Shaping a nanobody against a viral HAD-like protein

An aspartate on a helix of the target offers a binder two ways to engage it: a negatively charged side chain and a backbone open to hydrogen bonding. The target is a HAD-like superfamily protein from an unclassified Caudoviricetes virus, and the sequence here may be just one domain of it.

Target sequence: MIIKFEDLTTVQKTQQVSVYYHKVYCGKFKKGVVPTKEMVEDLIIDNGFYGGEVRAYFDYYVELGVI

Starting nanobody: DVQLVESGGGLVQAGGSLRVSCAASGRTSDNLRMGWFRQAPGKEREFVAAINLRYDITYYADSVKGRFTISRDSAKNTVYLQMNSLKPEDTAVYYCAAKDYRRPGPYSSPNAYTYWGQGTQVTVSS

Backbone model:
Amino acid sequence: MIIKFEDLTTVQKTQQVSVYYHKVYCGKFKKGVVPTKEMVEDLIIDNGFYGGEVRAYFDYYVELGVI
Amino acid sequence: DVQLVESGGGLVQAGGSLRVSCAASGRTSDNLRMGWFRQAPGKEREFVAAINLRYDITYYADSVKGRFTISRDSAKNTVYLQMNSLKPEDTAVYYCAAKDYRRPGPYSSPNAYTYWGQGTQVTVSS
């Protein structure tokens, strides 16, 4: 399931969170890790996206590890 | 400054396994991104695998997914590449590399990495 990062709930955050930015896979946190905005941004930047744009328009989608 | 030393290379038969290691020393931290690259004679350096030491997140080239595993030993500042189901086309010099998480460029680009080891030869015979 792909949802905006800001819409995560406690139940969803107990799953394995995958990060997608502009439909590009950016990484997957270990099960039980509740990612912060900074942690998500770090993965997006690690995948070659420009950091200034990322911070200015923080509207990210994460994939829950259930499916 | 970060110094990287690879070890564990050698000769192995096709279908076999080998583990290479990268020992990091100097100004190391969990903010490093560490990667394995390889270069066969007459070819460009190719991305193999990377690990984000801060979050223990791993990445793999499609050609090695399911066969290679990157891991770390936080107690020894050592990163490993476990290579299973080896093929003759995996023959190359394997390089360990490191970059700070704030350095521009993706984990799969050699140009994004600041620190490099001297390499270890892996040879897979048929």
């Amino acid at each position: 399931m792909i949802i905006k990062f800001e819409d995560l709930t406690t139940v969803q955050k107990t799953q394995q969170v995958s990060v997608y930015y502009h439909k590009v896979y950016c990484g997957k946190f270990k099960k039980g890790v509740v990612p912060t905005k900074e942690m998500v941004e770090d993965l997006i930047i690690d995948n070659g996206f420009y950091g200034g744009e990322v911070r200015a328009y923080f509207d990210y989608y994460v994939e829950l590890g259930v499916i | 400054d970060v110094q990287l030393v690879e070890s564990g290379g050698g000769l192995v038969q096709a279908g076999g396994s080998l583990r290479v290691s990268c020992a990091a020393s100097g100004r190391t931290s969990d903010n490093l991104r560490m990667g394995w690259f390889r270069q066969a004679p007459g070819k460009e350096r190719e991305f193999v695998a990377a690990i984000n030491l801060r979050y223990d997140i791993t990445y793999y080239a499609d050609s090695v997914k399911g066969r290679f595993t990157i891991s770390r030993d936080s107690a020894k500042n050592t990163v490993y590449l476990q290579m299973n189901s080896l093929k003759p086309e995996d023959t190359a010099v394997y390089y360990c590399a490191a970059k700070d998480y704030r350095r521009p460029g993706p984990y799969s680009s050699p140009n994004a990495y600041t620190y490099w080891g001297q390499g270890t030869q892996v040879t897979v015979s048929s």

Residues are numbered sequentially along each chain, without an antibody numbering scheme. All structures here are models, so every effect on binding is a prediction rather than a measurement.

That aspartate is Asp46. It shares a helical surface with Glu38, Met39, Asp42, Leu43, Ile45 and Asn47, beside a strand and loop running from Cys26 to Lys30. The starting nanobody meets Asp46 with Arg33 from CDR1, Asn52 from CDR2 and Tyr107 from CDR3, while other CDR2 residues lie against the strand and loop. Each mutant is built from, and compared with, the best design so far, called the baseline.

Tyr107→Trp, in CDR3, is predicted to be harmless, with no clear gain. The tyrosine forms a hydrogen bond between its own backbone and that of target Asp46, and rests against Asn47. Tryptophan also bonds to the Asp46 backbone but packs against Asp46 instead. The larger ring seems to trade one contact for a comparable one, and the baseline keeps tyrosine.

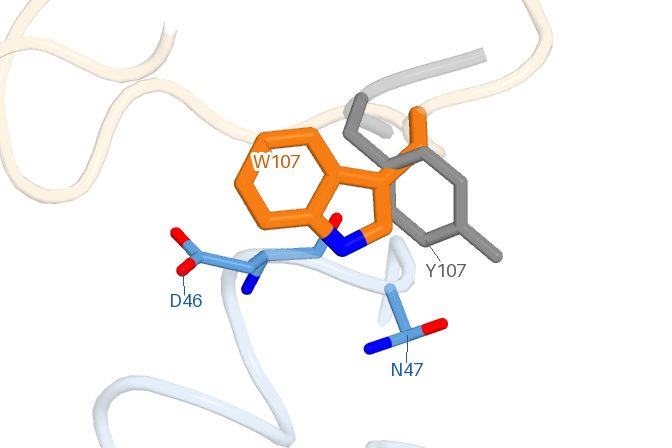
Tyr107→Trp beside target Asp46 and Asn47, with the old side chain in gray, the new one in orange and target residues in blue. Only one of the repeated predictions is pictured each time, with dashes for its possible hydrogen bonds; the description keeps to bonds found in a majority of the models.

Combining Tyr59→Val in CDR2 with Tyr107→His is predicted to weaken binding. Tyr59 normally lies against target Cys26 and Gly27 and hydrogen-bonds to the Cys26 backbone, which a short, nonpolar valine side chain cannot do. The mutant has no reliable modeled position on the target, so the two effects cannot be separated. Neither substitution is kept.

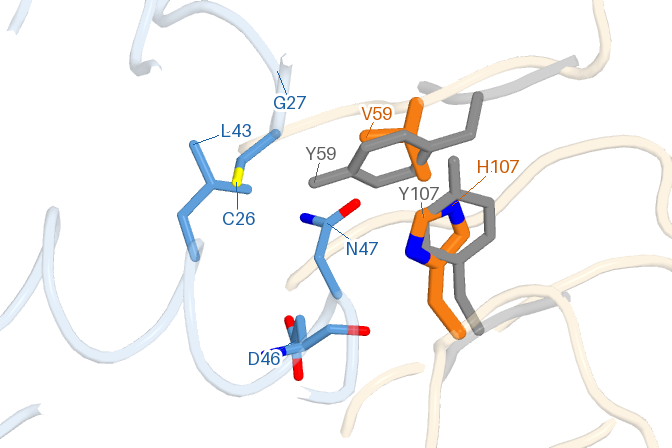
Tyr59→Val and Tyr107→His with target Cys26, Gly27, Leu43, Asp46 and Asn47.

With Ile57→Val in CDR2, computed binding goes up. Isoleucine touches target Gly27, Lys28, Phe29 and Leu43; valine gives up Gly27 and retains the rest. The contacts alone do not explain the gain, although a branched side chain one carbon smaller may settle more easily against the hydrophobic Phe29 and Leu43. Val57 enters the baseline.

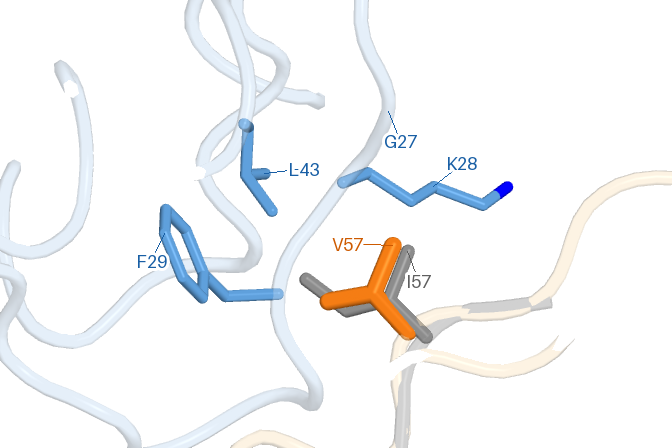
Ile57→Val with target Gly27, Lys28, Phe29 and Leu43.

Tyr55→Gly, also in CDR2, is predicted to be very harmful. The tyrosine packs against target Phe29, Met39 and Asp42 and makes a hydrogen bond to Asp42, so it serves both a greasy patch and the acid next to it. Glycine has no side chain for either job, and the complex can no longer be modeled with confidence. Tyr55 stays.

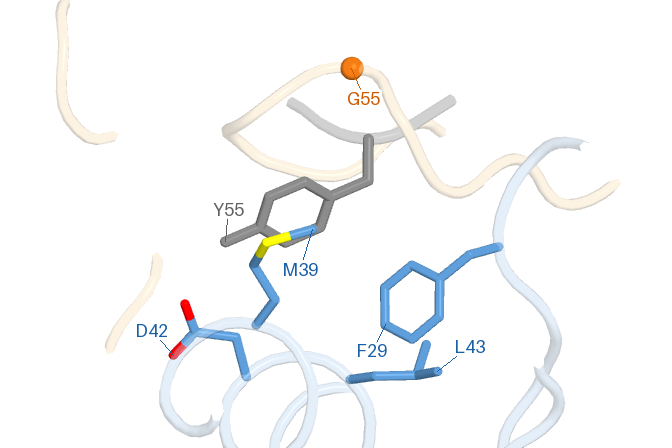
Tyr55→Gly with target Phe29, Met39, Asp42 and Leu43.

Computed binding goes down sharply when Asn52→Pro and Tyr59→Asp in CDR2 are joined by Gly105→Arg and Pro106→Leu in CDR3. In the baseline, Asn52 hydrogen-bonds to target Asp46, Tyr59 holds the strand, Gly105 skims Ile45, Asp46 and Gly48, and Pro106 rests on Asn47 and Gly48. No dependable arrangement emerges for the mutant. Moving prolines and replacing a glycine could reshape both loops, and aspartate brings negative charge toward an acidic site, but no single cause can be assigned. The set is discarded.

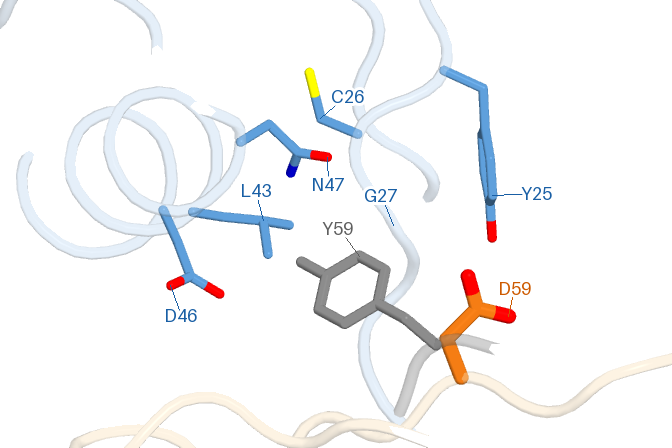
Tyr59→Asp, one of this mutant's substitutions, with target Tyr25, Cys26, Gly27, Leu43, Asp46 and Asn47.

On its own, Tyr59→Ala is predicted to weaken binding greatly. A methyl group can neither cover target Cys26 and Gly27 as the ring does nor hydrogen-bond to the Cys26 backbone, and the nanobody's placement becomes uncertain. Losing this tyrosine is thus enough to undermine the modeled interface, which may also account for the earlier mutants that replace it. The baseline is unchanged.

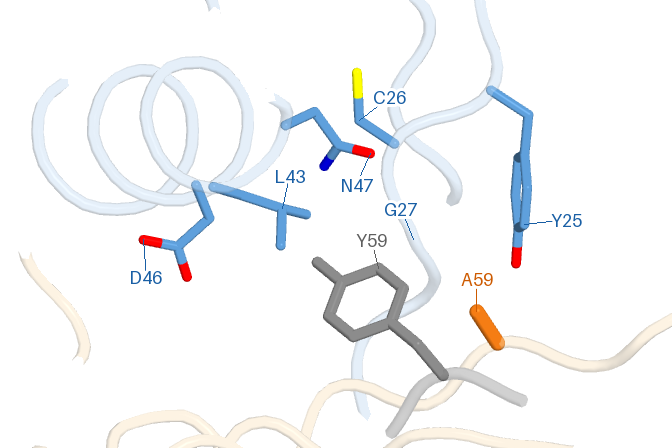
Tyr59→Ala with target Tyr25, Cys26, Gly27, Leu43, Asp46 and Asn47.

Asn52→Val and Asp56→Glu in CDR2, together with Lys99→Arg and Tyr101→Arg in CDR3, are predicted to be helpful. Val52 loses the asparagine's hydrogen bond to target Asp46 and only brushes Leu43 and Asp46. Glu56 preserves the salt bridge to target Lys30, though not the packing against it. Where Lys99 has no stable contact, Arg99 forms a salt bridge with Asp46 and a hydrogen bond to its backbone. Where Tyr101 merely grazes Ile45, Arg101 pairs with Glu38 and Asp42 and packs against the latter.

Unchanged nanobody residues gain contacts too: Arg33 makes a salt bridge to target Asp42, Tyr59 a hydrogen bond to Asn47, and Arg102 a hydrogen bond to the Glu38 backbone. Arginine's long reach and broad, positively charged tip suit a row of acids, which plausibly explains the gain, although no substitution is tested alone. All four pass into the baseline.

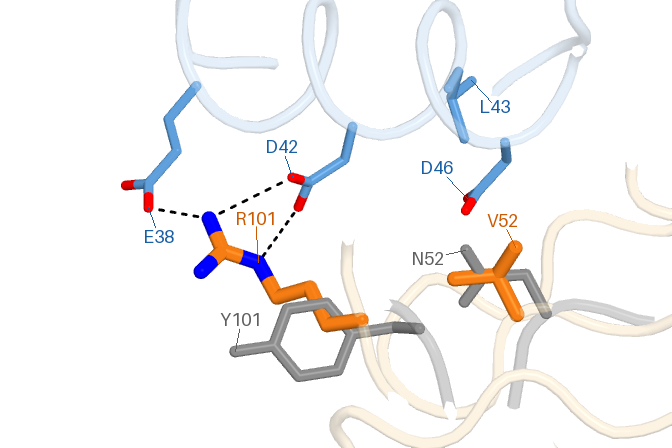
Tyr101→Arg and Asn52→Val with target Glu38, Asp42, Leu43 and Asp46.

Arg33→Leu, in CDR1, sends computed binding steeply down. The arginine forms salt bridges with target Asp42 and Asp46, about one helical turn apart, and packs against Asp46. Leucine offers these carboxylates neither charge nor hydrogen bonds, the likely reason that modeling finds no convincing complex. Arg33 is retained.

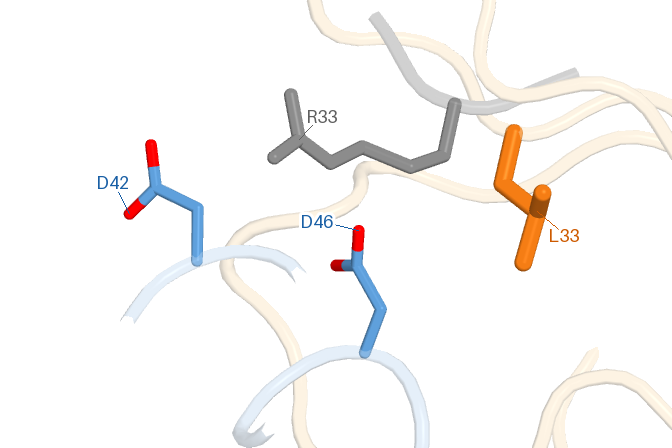
Arg33→Leu with target Asp42 and Asp46.

The pair Arg33→Lys and Tyr55→Met is predicted to be strongly harmful. Lysine keeps the positive charge but lacks the wide guanidinium group that spans target Asp42 and Asp46. Methionine is hydrophobic enough for Phe29 and Met39 but cannot reproduce the tyrosine's hydrogen bond to Asp42. Either loss could explain why the mutant has no well-defined fit, and both are set aside.

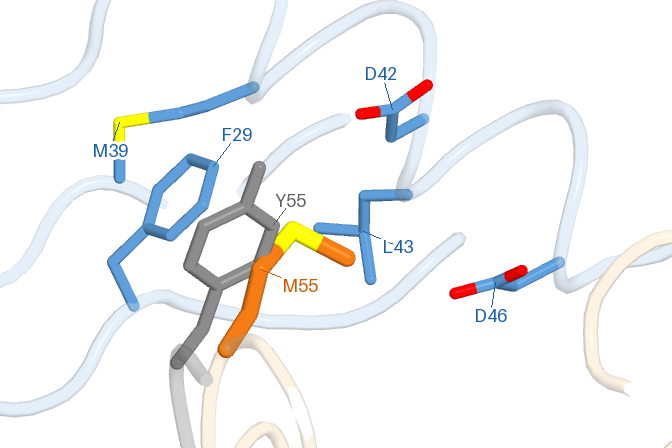
Tyr55→Met, one substitution of the pair, with target Phe29, Met39, Asp42, Leu43 and Asp46.

Val52→Ile with Tyr59→Leu is predicted to weaken binding markedly. Val52 makes only glancing contact with target Leu43 and Asp46, whereas Tyr59 now hydrogen-bonds to both the Cys26 backbone and Asn47 while lying on the strand. The model cannot place the mutant reliably. Given the alanine result, the missing tyrosine is the likelier cause, and the baseline stands.

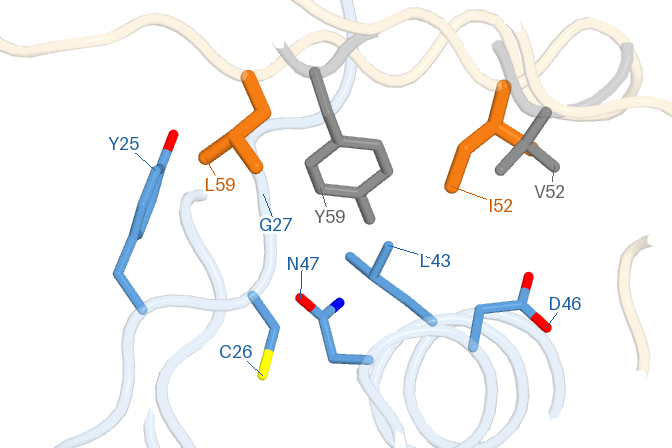
Tyr59→Leu and Val52→Ile with target Tyr25, Cys26, Gly27, Leu43, Asp46 and Asn47.

For the combination of Val52→Leu, Tyr59→Asp, Arg101→Trp and Tyr107→His, computed binding goes down a long way. Besides changing the lightly engaged position 52, it removes the ring on target Cys26 and Gly27, the positive charge facing Glu38 and Asp42, and the tyrosine against Asn47. With so much altered and no trustworthy structure to inspect, the loss cannot be apportioned. None of these substitutions is carried forward.

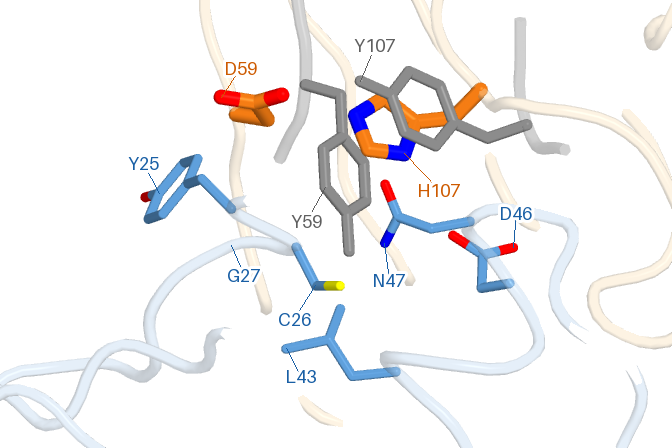
Tyr59→Asp and Tyr107→His, from this combination, with target Tyr25, Cys26, Gly27, Leu43, Asp46 and Asn47.

Arg102→Asn and Pro106→Thr, both in CDR3, are predicted to strengthen binding greatly. Arg102 looks well connected, with salt bridges to target Glu41 and Asp42, a hydrogen bond to the Glu38 backbone and packing against Ile45. However, it also sits close to the target's own positively charged Arg55. Neutral Asn102 stays against Ile45 and hydrogen-bonds to Asp42, while Thr106 keeps the proline's contact with Asn47 but not with Gly48.

Relief of the repulsion from Arg55 may outweigh the lost salt bridges, especially as other arginines already serve Asp42. Replacing proline could also let the loop relax, so the credit belongs to the pair. Both join the baseline.

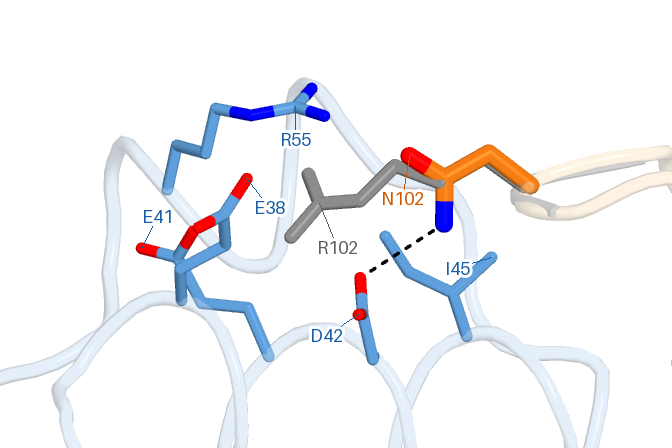
Arg102→Asn with target Glu38, Glu41, Asp42, Ile45 and Arg55.

Tyr59→Leu, this time alone, is predicted to be severely harmful. Leucine supplies hydrophobic bulk, but has no flat ring to lay over target Cys26 and Gly27 and no hydroxyl for hydrogen bonding to Cys26 or Asn47. The binding geometry becomes unclear, suggesting that bulk is not sufficient here. Tyr59 remains.

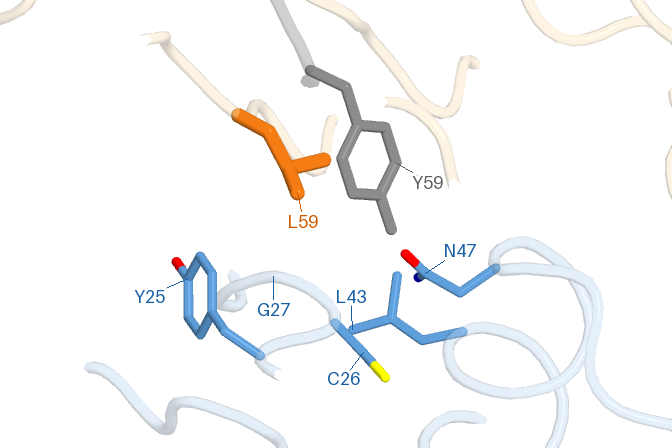
Tyr59→Leu with target Tyr25, Cys26, Gly27, Leu43 and Asn47.

Computed binding goes down substantially with Val57→Met. In the current baseline, valine nestles against target Phe29 and Leu43; with methionine, no credible complex is obtained. Since isoleucine is accommodated and valine does better, this spot appears to prefer a compact, branched side chain to a long, flexible one. Valine is kept.

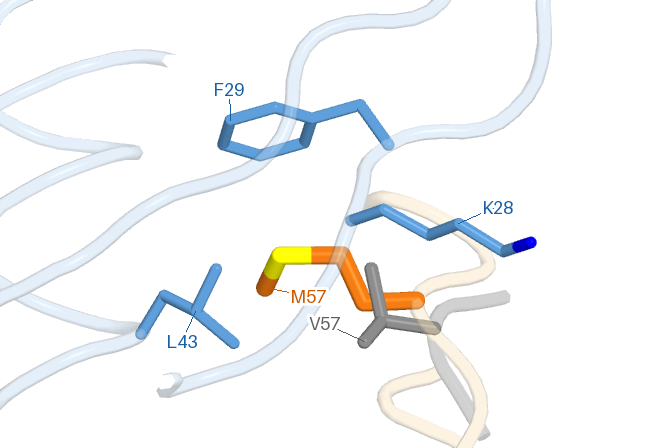
Val57→Met with target Lys28, Phe29 and Leu43.

A mutant carrying Arg33→Lys, Tyr55→Met, Arg99→Leu and Gly105→Pro is predicted to weaken binding drastically. It repeats a pair already found unfavorable, removes Arg99's salt bridge and hydrogen bond to target Asp46, and stiffens the loop where Gly105 passes Ile45, Asp46 and Gly48. Its position on the target is unresolved. Because the first two substitutions could account for that, little is learned about positions 99 and 105, and the baseline holds.

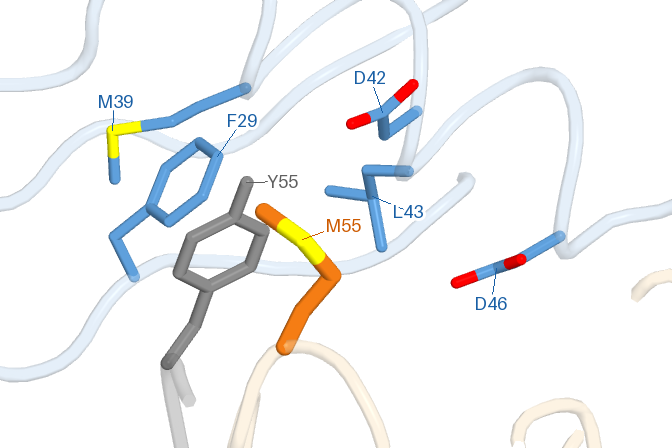
Tyr55→Met, one of this mutant's substitutions, with target Phe29, Met39, Asp42, Leu43 and Asp46.

Tyr55→Phe, which removes only a hydroxyl group, is predicted to be highly harmful. Here the modeled complex shows what changes: the ring still packs against target Phe29 and Met39, but both the hydrogen bond and the packing with Asp42 disappear. Hydrophobic contact alone therefore seems inadequate, in agreement with the glycine and methionine mutants. The tyrosine is retained.

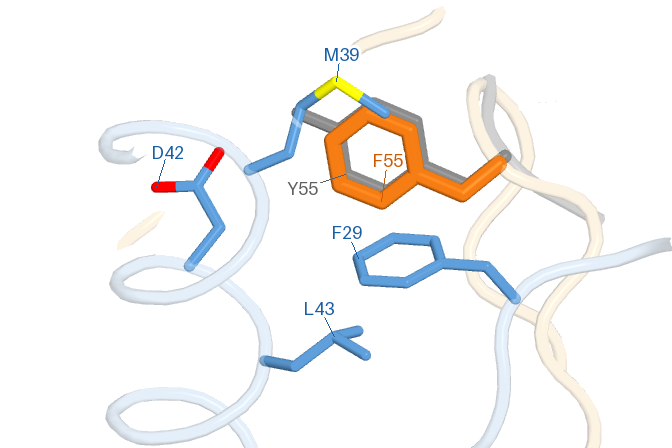
Tyr55→Phe with target Phe29, Met39, Asp42 and Leu43.

When Arg33→Leu is combined with Tyr55→Leu, computed binding again goes far down. Nonpolar side chains replace the arginine that bridges target Asp42 and Asp46 and the tyrosine that hydrogen-bonds to Asp42, and the model settles on no clear arrangement. Arg33→Leu is already damaging by itself, so the share due to Leu55 is unknown. Neither is adopted.

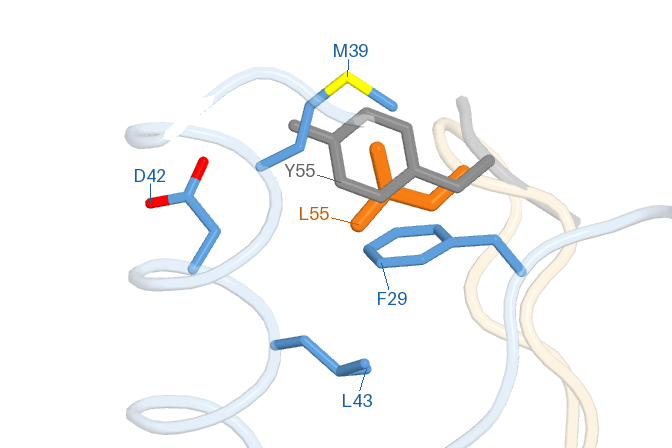
Tyr55→Leu, one substitution of the pair, with target Phe29, Met39, Asp42 and Leu43.

The best design overall carries Asn52→Val, Asp56→Glu, Ile57→Val, Lys99→Arg, Tyr101→Arg, Arg102→Asn and Pro106→Thr. Its interface is modeled with confidence, and its predicted binding is far better than that of the starting nanobody.

Final nanobody: DVQLVESGGGLVQAGGSLRVSCAASGRTSDNLRMGWFRQAPGKEREFVAAIVLRYEVTYYADSVKGRFTISRDSAKNTVYLQMNSLKPEDTAVYYCAARDRNRPGTYSSPNAYTYWGQGTQVTVSS

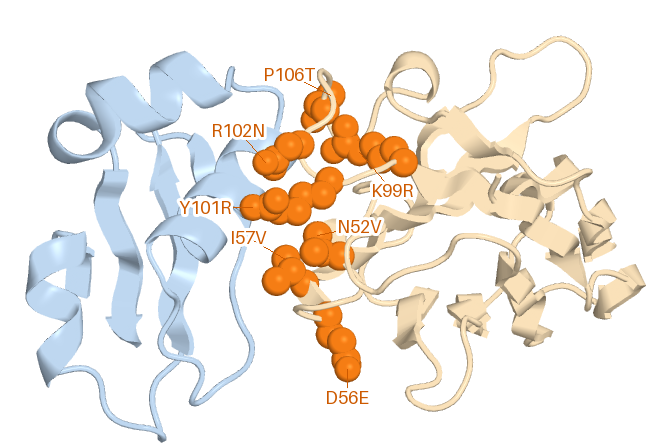
The whole final complex, with the target in pale blue, the nanobody in pale orange and side chains that differ from the start as orange spheres.

The predictions favor a binder that meets the target's acidic helix with well-placed arginines: Arg33 across Asp42 and Asp46, Arg99 at Asp46, and Arg101 at Glu38 and Asp42. Of these, only Arg33 is tested individually. They also favor two tyrosines, with Tyr55 linking the target's Phe29 and Met39 to Asp42, and Tyr59 lying along Cys26 and Gly27 while hydrogen-bonding to Cys26 and Asn47. Between them, a small branched residue, Val57, suits target Phe29 and Leu43. At the margins, the binder's Glu56 pairs with Lys30, Thr106 touches Asn47, and position 107 accepts tyrosine or tryptophan next to the Asp46 backbone.

The models argue against replacing either key tyrosine, even with phenylalanine at position 55, against a nonpolar residue at position 33, and against a long side chain at position 57. More tentatively, they discourage positive charge near target Arg55, favoring a neutral hydrogen-bonding residue such as asparagine at binder position 102.